# A nanobody against a YbaB/EbfC family nucleoid-associated protein

Target sequence: MFNNLLGNLGKAQEKMKEIKDRLETIEVTGEVENVKVIANGNKVIKNIIINDAMMSASQKEELEELLVVAINRSLKNAENVYDAEMKSMAKELMPSMPGMF

Starting nanobody: QVQLQESGGGLVQAGESLRLSCAASGGTLDDRESGWFRQAPGKEREFVASIYWDGGATYAMDFVKGRFTISRDNSKNTLYLQMNSLKPEDTAVYYCAALGPGRVSIRAEDFDYWGQGTQVTVSS

Here is the predicted structure of the unmutated complex.
Amino acid sequence: MFNNLLGNLGKAQEKMKEIKDRLETIEVTGEVENVKVIANGNKVIKNIIINDAMMSASQKEELEELLVVAINRSLKNAENVYDAEMKSMAKELMPSMPGMF
Amino acid sequence: QVQLQESGGGLVQAGESLRLSCAASGGTLDDRESGWFRQAPGKEREFVASIYWDGGATYAMDFVKGRFTISRDNSKNTLYLQMNSLKPEDTAVYYCAALGPGRVSIRAEDFDYWGQGTQVTVSS
């Protein structure tokens, strides 16, 4: 039983690394109006792009609100692809378990 | 059943642009994720870019870094891939693909619907 457990643990570790490497190379966007936030599939913010039209002092509070929206959208989208990859890994590691929910 | 038909492929020179279209019939694209894969000779089919069902977000591989833009026109039930600054390495058959509603993936084996592919060839 220890050999089967250790083998399954090693396979899971290899698949986790493979998935994280793939997610690192995926750009994920969240956008609202003149604000765009780019994250990767590992939920790391990589870039924030603000249209010059938003760069006045009178728009500071509006910009801050839009940033919160765009950031949360980018992170939700990253979570979606991350979760999809995790489900795919679970399927690969346990393909012979009918009825697993 | 959604049916997908690509068009717009062809031969272009490096640095030029090309726009691919994917017309859908038998179902709508506005309730599902849809996107583009490509397959170069001797290589596996690889994810290029996709767009969410709500239209607010896209996924893209880093090798296209700002050169390719995916978009969708719901009134025409058509997905687009604008490819700028093309390189010889972009030479491949480009496939349009779609998931079932409410699903997310970047893996080819998870996509339910596929077009026949359109050839893009970039000469140096």
């Amino acid at each position: 039983m220890f050999n089967n457990l250790l083998g399954n643990l090693g396979k899971a570790q290899e698949k986790m690394k493979e998935i994280k490497d793939r997610l690192e190379t995926i750009e994920v966007t969240g956008e609202v109006e003149n604000v765009k936030v780019i994250a990767n599939g590992n939920k790391v913010i990589k870039n924030i792009i603000i249209n010059d039209a938003m760069m006045s002092a009178s728009q500071k509070e509006e910009l801050e609100e839009l940033l919160v929206v765009a950031i949360n959208r980018s992170l939700k989208n990253a979570e979606n692809v991350y979760d999809a990859e995790m489900k795919s890994m679970a399927k690969e590691l346990m393909p012979s378990m009918p009825g697993m929910f | 059943q959604v049916q997908l038909q690509e068009s717009g492929g062809g031969l272009v020179q490096a640095g030029e642009s090309l726009r691919l279209s994917c017309a859908a019939s038998g179902g709508t694209l506005d309730d599902r994720e849809s996107g583009w894969f490509r397959q170069a000779p001797g290589k596996e089919r690889e994810f290029v870019a996709s767009i969410y069902w709500d239209g607010g977000a896209t996924y893209a591989m880093d090798f296209v870094k700002g050169r390719f833009t995916i978009s969708r026109d719901n009134s025409k039930n058509t997905l687009y891939l604008q490819m700028n600054s093309l390189k010889p390495e972009d030479t491949a058959v480009y496939y349009c693909a779609a998931l079932g509603p409410g699903r997310v993936s970047i893996r080819a084996e998870d996509f339910d619907y596929w077009g026949q592919g359109t050839q893009v060839t970039v000469s140096s």

The site on this Bacteroidota protein combines a strand, including Ile26 to Glu31, with helical residues such as Arg22, Asn77, Asn80, Val81 and Glu85. The nanobody, numbered sequentially along its chain, meets it with CDR2, nearby framework residues and CDR3. All structures and outcomes here come from modelling, and none has been checked by experiment. Each round modifies the parent, the best design so far.

## CDR2 between strand and helix

Problem 1. Binder Tyr52 hydrogen-bonds to target Asn80, while binder Tyr59 lies against target Val28, Asn77 and Val81. What do Y52R and Y59K do?

Solution. Predicted affinity falls, and the binder cannot be placed reliably. Charged side chains may suit this partly hydrophobic surface poorly.

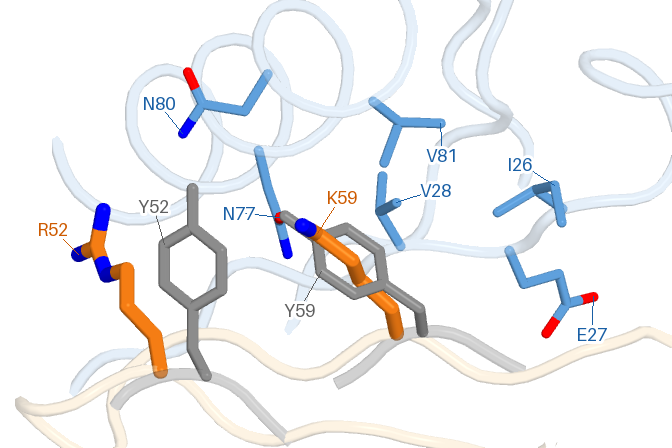
Y59K and Y52R near target Val28, Asn77, Asn80 and Val81, with old side chains gray, new ones orange and target residues blue. Here and below, any dashes link polar atoms that lie close in one sampled model; the text follows the consensus of the predictions, so the two can differ.

Problem 2. The same tyrosines change through Y52A and Y59F, alongside D110P in CDR3, where the aspartate grazes target Ser88. How does this fare?

Solution. It underperforms in silico, with no dependable binding mode. Losing the ring at 52 or stiffening CDR3 could be responsible.

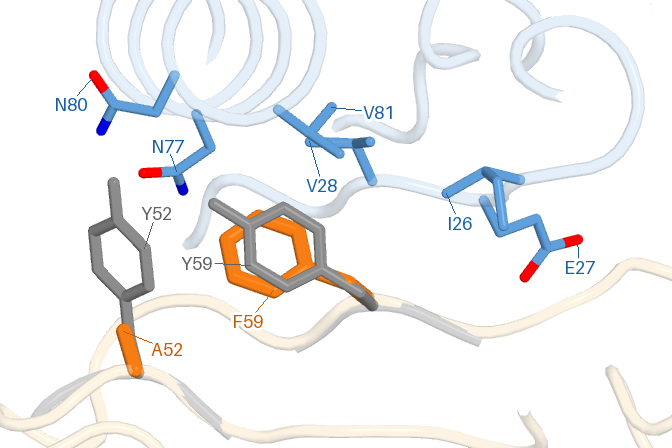
Y59F and Y52A laid onto the parent's pose, near target Val28, Asn77, Asn80 and Val81.

Problem 3. Binder Thr58 hydrogen-bonds to target Thr29, partly backbone to backbone. What follows from T58Y?

Solution. Predicted affinity rises, and this design becomes the parent. Tyr58 covers target Ile26, Val28, Asn77 and Val81 and bonds to the Asn77 backbone, largely taking over from binder Tyr59. Binder Ala57, Tyr59 and Met61 now pair with the backbones of target Thr29, Glu27 and Thr25. The strand pairing seems to have slipped into a more favorable register.

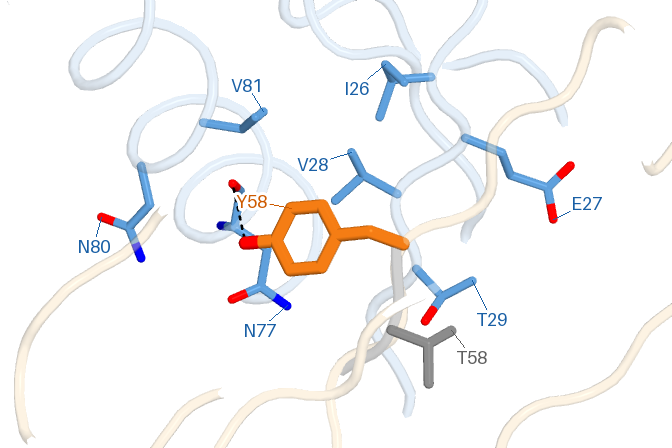
T58Y beside target Ile26, Val28, Thr29, Asn77 and Val81.

Problem 4. Binder Tyr52 now rests against target Asn80. Does removing its hydroxyl with Y52F matter?

Solution. Predicted affinity is about unchanged, and the parent stays. Phe52 touches target Asn77 and Asn80, while binder Tyr58 leaves target Ile26. The hydroxyl appears dispensable here.

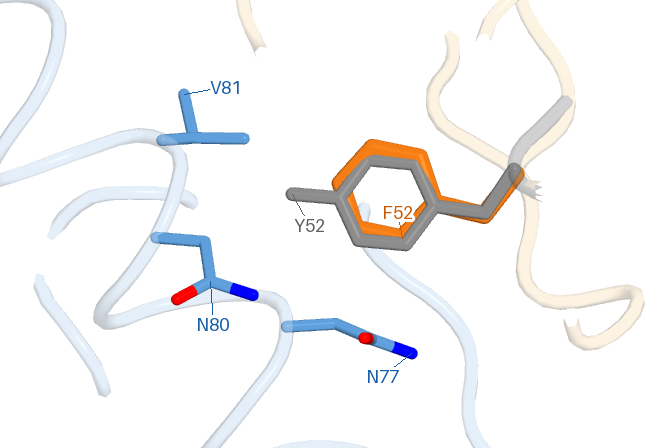
Y52F near target Asn77, Asn80 and Val81.

## CDR3 against the helices

Problem 5. Binder Ala57 bonds through its backbone to target Thr29, and binder Ile106 nestles among target Arg22, Ile26, Val81 and Glu85. What do A57M and I106P do?

Solution. Predicted affinity decreases sharply, and the pose becomes uncertain. Methionine may crowd the strand, or proline may distort CDR3.

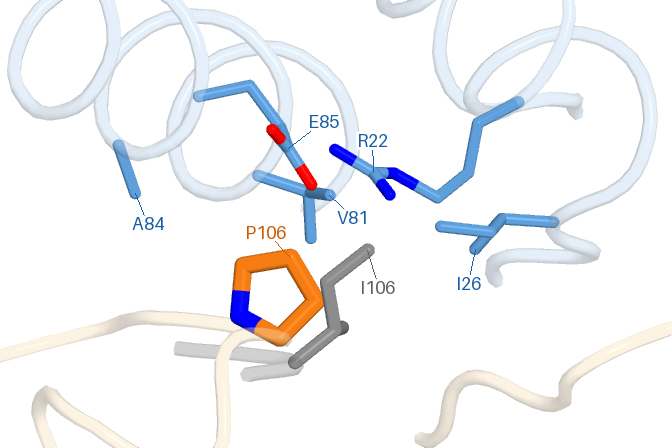
I106P among target Arg22, Ile26, Val81 and Glu85.

Problem 6. Binder Ile106 touches both hydrophobic and charged target residues. How does I106T fare alone?

Solution. It is predicted to destabilize the complex. Thr106 hydrogen-bonds to target Arg22 and Glu85 but gives up Ile26 and Val81, and binder Tyr58 loses its Ile26 contact and Asn77 bond. In this parent, the polar gains apparently fail to repay those losses.

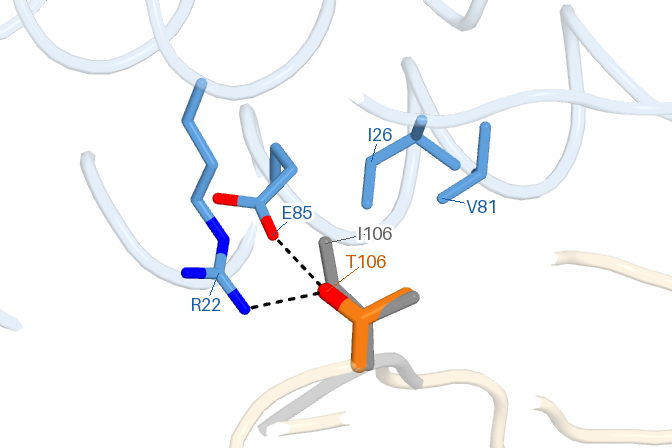
I106T among target Arg22, Ile26, Val81 and Glu85.

## CDR2 along the strand

Problem 7. Binder Tyr59 lies against target Glu27 and pairs with its backbone. What does Y59F do alone?

Solution. It outperforms the parent in silico and is carried forward. Phe59 keeps both interactions, binder Val104 gains target Val81, and binder Met61 loses side-chain contact with target Thr25. These small shifts do not clearly explain the gain.

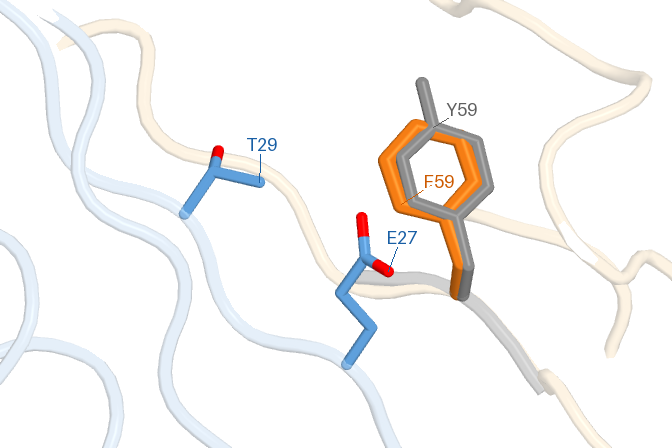
Y59F beside target Glu27 and Thr29.

Problem 8. Binder Gly56 only brushes target Thr29 and Asn77. What happens with G56T?

Solution. Predicted affinity falls steeply. Thr56 reaches target Asn77, but binder Tyr52 loses that contact and binder Ala57 loses its bonds to target Thr29. With these neighbors, a branched side chain probably disturbs the strand pairing.

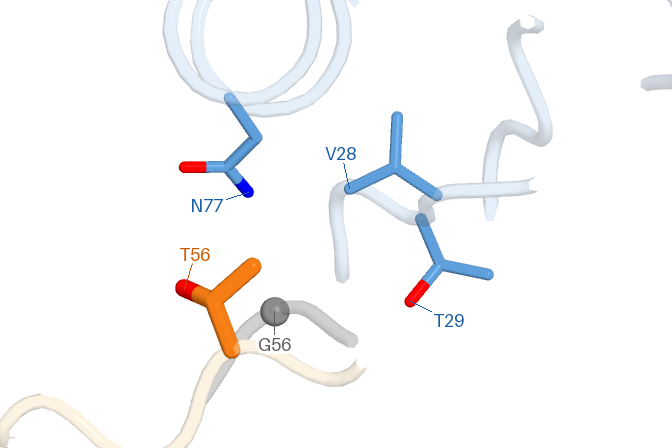
G56T near target Val28, Thr29 and Asn77.

Problem 9. G56R, Y58R and V104P replace that glycine, the tyrosine covering target Ile26, Val28, Asn77 and Val81, and the valine touching target Asn80 and Val81. What results?

Solution. The variant underperforms badly in silico and has no trustworthy pose. Lost hydrophobic contact is plausible, though no single replacement can be blamed.

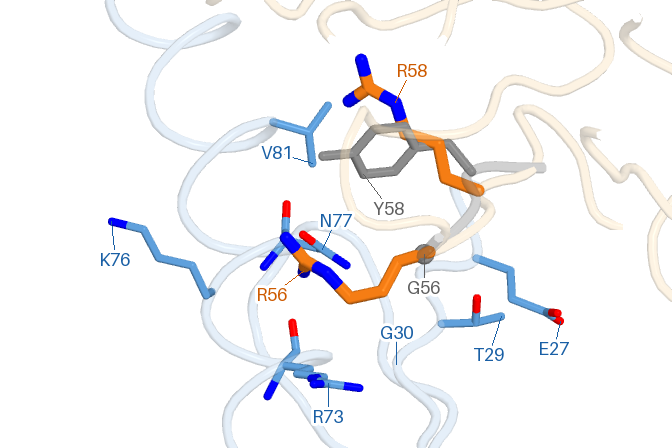
Y58R and G56R laid onto the parent's pose, near target Thr29, Arg73, Asn77 and Val81.

Problem 10. Binder Tyr52 contacts target Asn77 and Asn80, Ala57 pairs with target Thr29, and Ala108 has no lasting partner. What do Y52F, A57G and A108P do?

Solution. Predicted affinity decreases, and the binder shifts. Phe52 keeps only target Asn77, and Gly57 makes slight contact. Binder Gly56 and Tyr58 now pair with target Glu31 and Thr29, but binder Phe47 and Tyr58 leave target Ile26, and Tyr58 also leaves Val28. The new pairing may not offset that lost cover.

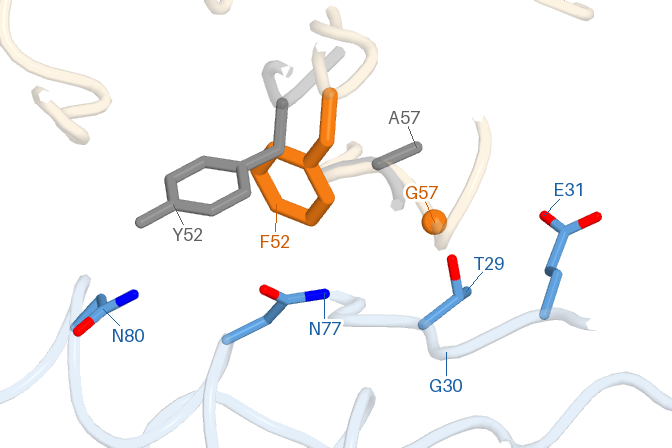
Y52F and A57G near target Thr29, Glu31, Asn77 and Asn80.

## CDR3 and the surrounding helical face

Problem 11. Binder Ile106 still touches target Arg22, Ile26, Val81 and Glu85. How does its isomer fare in I106L?

Solution. Predicted affinity falls. Leu106 keeps all but Arg22, and the ring of binder Phe59 leaves target Glu27. Side-chain shape seems to matter beyond hydrophobicity.

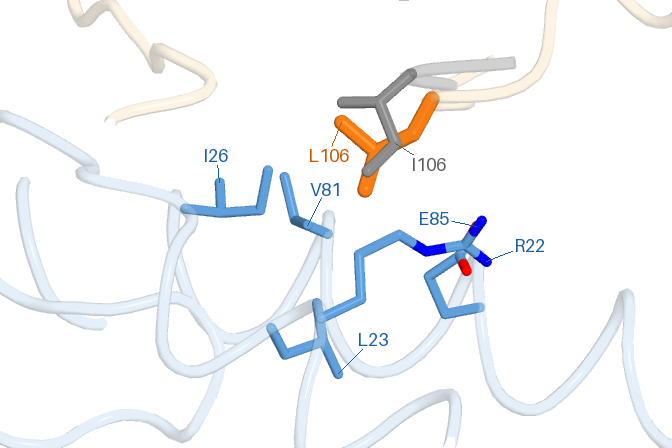
I106L among target Arg22, Ile26, Val81 and Glu85.

Problem 12. Y52W enlarges the ring by target Asn77 and Asn80, F59Y restores the hydroxyl by target Glu27, and I106V trims the same isoleucine. What is their joint effect?

Solution. They are predicted to destabilize the complex greatly, leaving its arrangement unresolved. F59Y undoes an earlier gain, but the other replacements may contribute too.

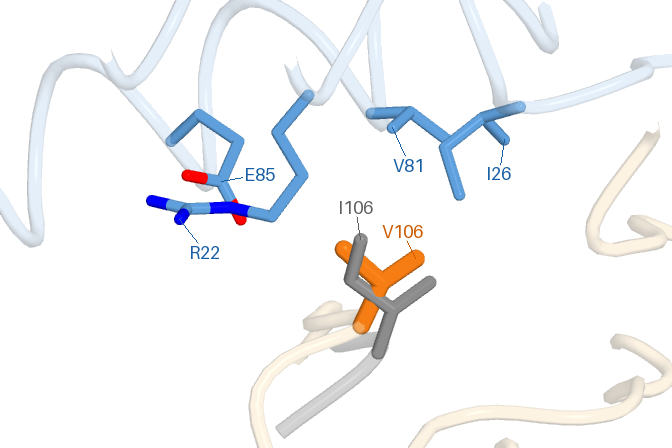
I106V near target Arg22, Ile26, Val81 and Glu85.

Problem 13. Binder Arg107 forms salt bridges with target Glu85 and Glu92, close to the like-charged target Arg22. R107K comes with Y58N and F59L, replacing the rings over target Val28 and Glu27. What happens?

Solution. Predicted affinity decreases markedly. Asn58 only skims the target, while Leu59 retains Glu27. Lys107 keeps target Glu92 and bonds to Ser88 but loses Glu85. The missing ring at 58 is a likely contributor.

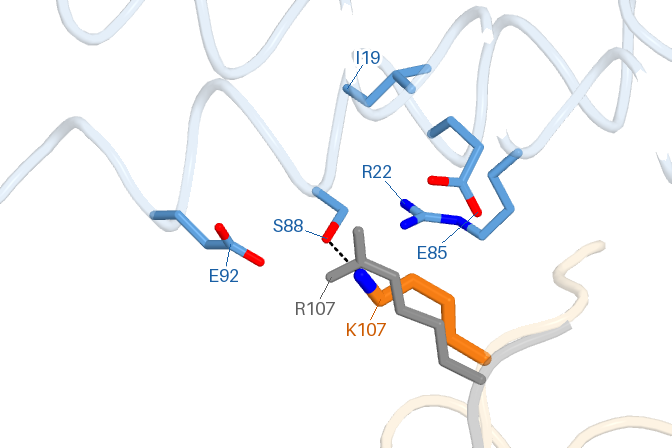
R107K near target Arg22, Glu85, Ser88 and Glu92.

Problem 14. F59G removes the ring against target Glu27, and R107H replaces the salt-bridging arginine. How does this pair fare?

Solution. It underperforms by a wide margin in silico. Gly59 keeps its backbone pairing, and His107 touches target Arg22 and bonds to Glu85 without salt bridges. Binder Tyr58 loses its target Ile26 contact and Asn77 bond, suggesting a loosened CDR2.

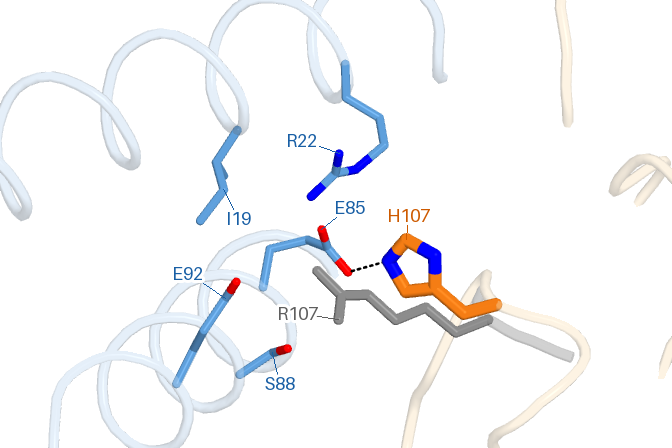
R107H near target Arg22, Glu85, Ser88 and Glu92.

## The CDR2 turn

Problem 15. Binder Tyr52 contacts target Asn77 and Asn80, Gly56 brushes target Thr29 and Asn77, and Ala57 pairs with Thr29. What do Y52F, G56T and A57G do together?

Solution. Predicted affinity increases, making this the new parent. Thr56 pairs with the target Glu31 backbone, touches Arg73 and hydrogen-bonds to Asn77, which Phe52 also touches. Binder Tyr58 moves from target Ile26 and Val28 to pair with Thr29. Gly57 makes little contact but may let the turn accommodate threonine, which fared poorly alone in round 8.

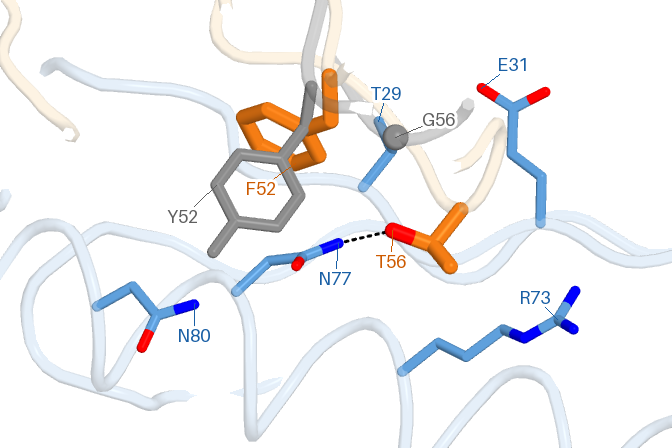
G56T and Y52F near target Thr29, Glu31, Arg73 and Asn77.

Problem 16. Binder Gly57 lightly touches target Thr29, Glu31 and Asn77, while Tyr58 pairs with Thr29 and bonds to target Lys36. What follows from G57H and Y58N?

Solution. Predicted affinity falls a long way, and no pose is credible. The turn may need a small residue at 57, the ring at 58, or both.

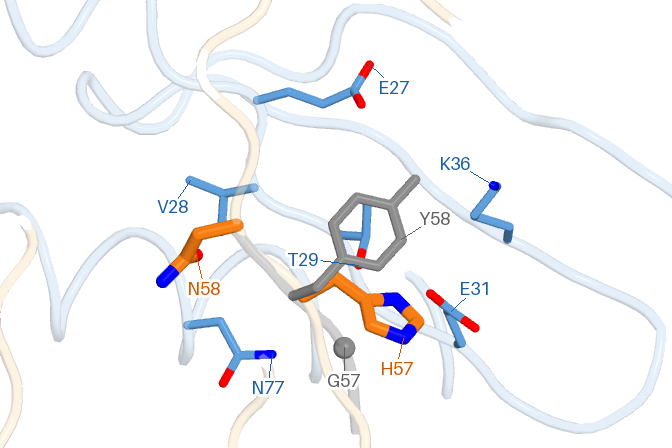
Y58N and G57H laid onto the parent's pose, near target Thr29, Glu31, Lys36 and Asn77.

## CDR3 among the charged residues

Problem 17. Binder Ile106 touches target Ile26, Val81 and Glu85. Binder Arg107 bridges to target Glu85 and Glu92 but lies near target Lys15 and Arg22. What do I106T and R107Q do?

Solution. The pair is predicted to stabilize the complex and is kept. Thr106 hydrogen-bonds to target Arg22 and Glu85, Gln107 makes only glancing contact, and binder Phe59 gains target Ile26. Relieved repulsion and fresh cover for Ile26 may explain the contrast with round 6, but neither replacement is tried alone in this parent.

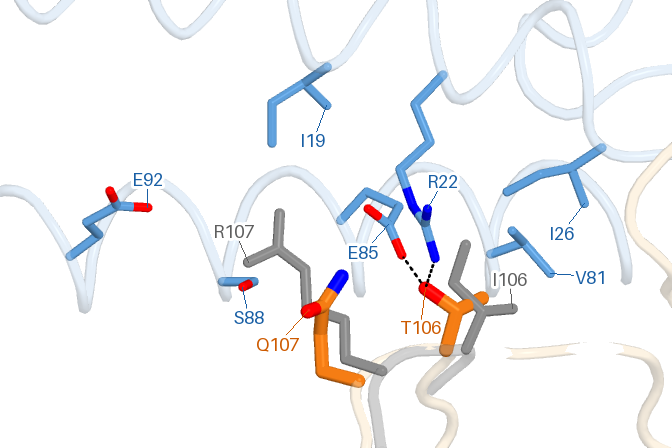
R107Q and I106T near target Arg22, Ile26, Glu85 and Glu92.

## What the target wants

The best design comes from round 17 and carries Y52F, G56T, A57G, T58Y, Y59F, I106T and R107Q. It far outperforms the start in silico, with a confidently modelled interface.

Final nanobody: QVQLQESGGGLVQAGESLRLSCAASGGTLDDRESGWFRQAPGKEREFVASIFWDGTGYFAMDFVKGRFTISRDNSKNTLYLQMNSLKPEDTAVYYCAALGPGRVSTQAEDFDYWGQGTQVTVSS

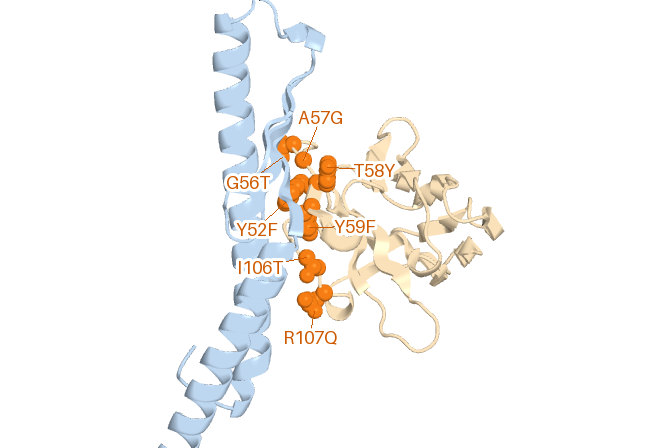
The final complex, with the target pale blue, the binder pale orange and side chains that differ from the start as orange spheres.

The predictions favor a binder that extends the target's strand, with binder Thr56, Tyr58, Ala60 and Asp62 pairing with target Glu31, Thr29, Glu27 and Thr25. They favor aromatic rings at 52 and 59 over target Val28 and Val81, tyrosine at 58 reaching target Lys36, and hydrophobic support from binder Met61 on target Ile26 and binder Val104 on the helix.

Some preferences come in sets: Thr56 is favored together with Gly57 and Phe52, and Thr106, between target Arg22 and Glu85, together with neutral Gln107. The predictions disfavor either threonine introduced alone into the earlier parents, as well as leucine at 106. Positive charges in CDR2, bulk at 57, loss of the CDR2 rings and prolines in CDR3 also look best avoided, although each appears only in combinations.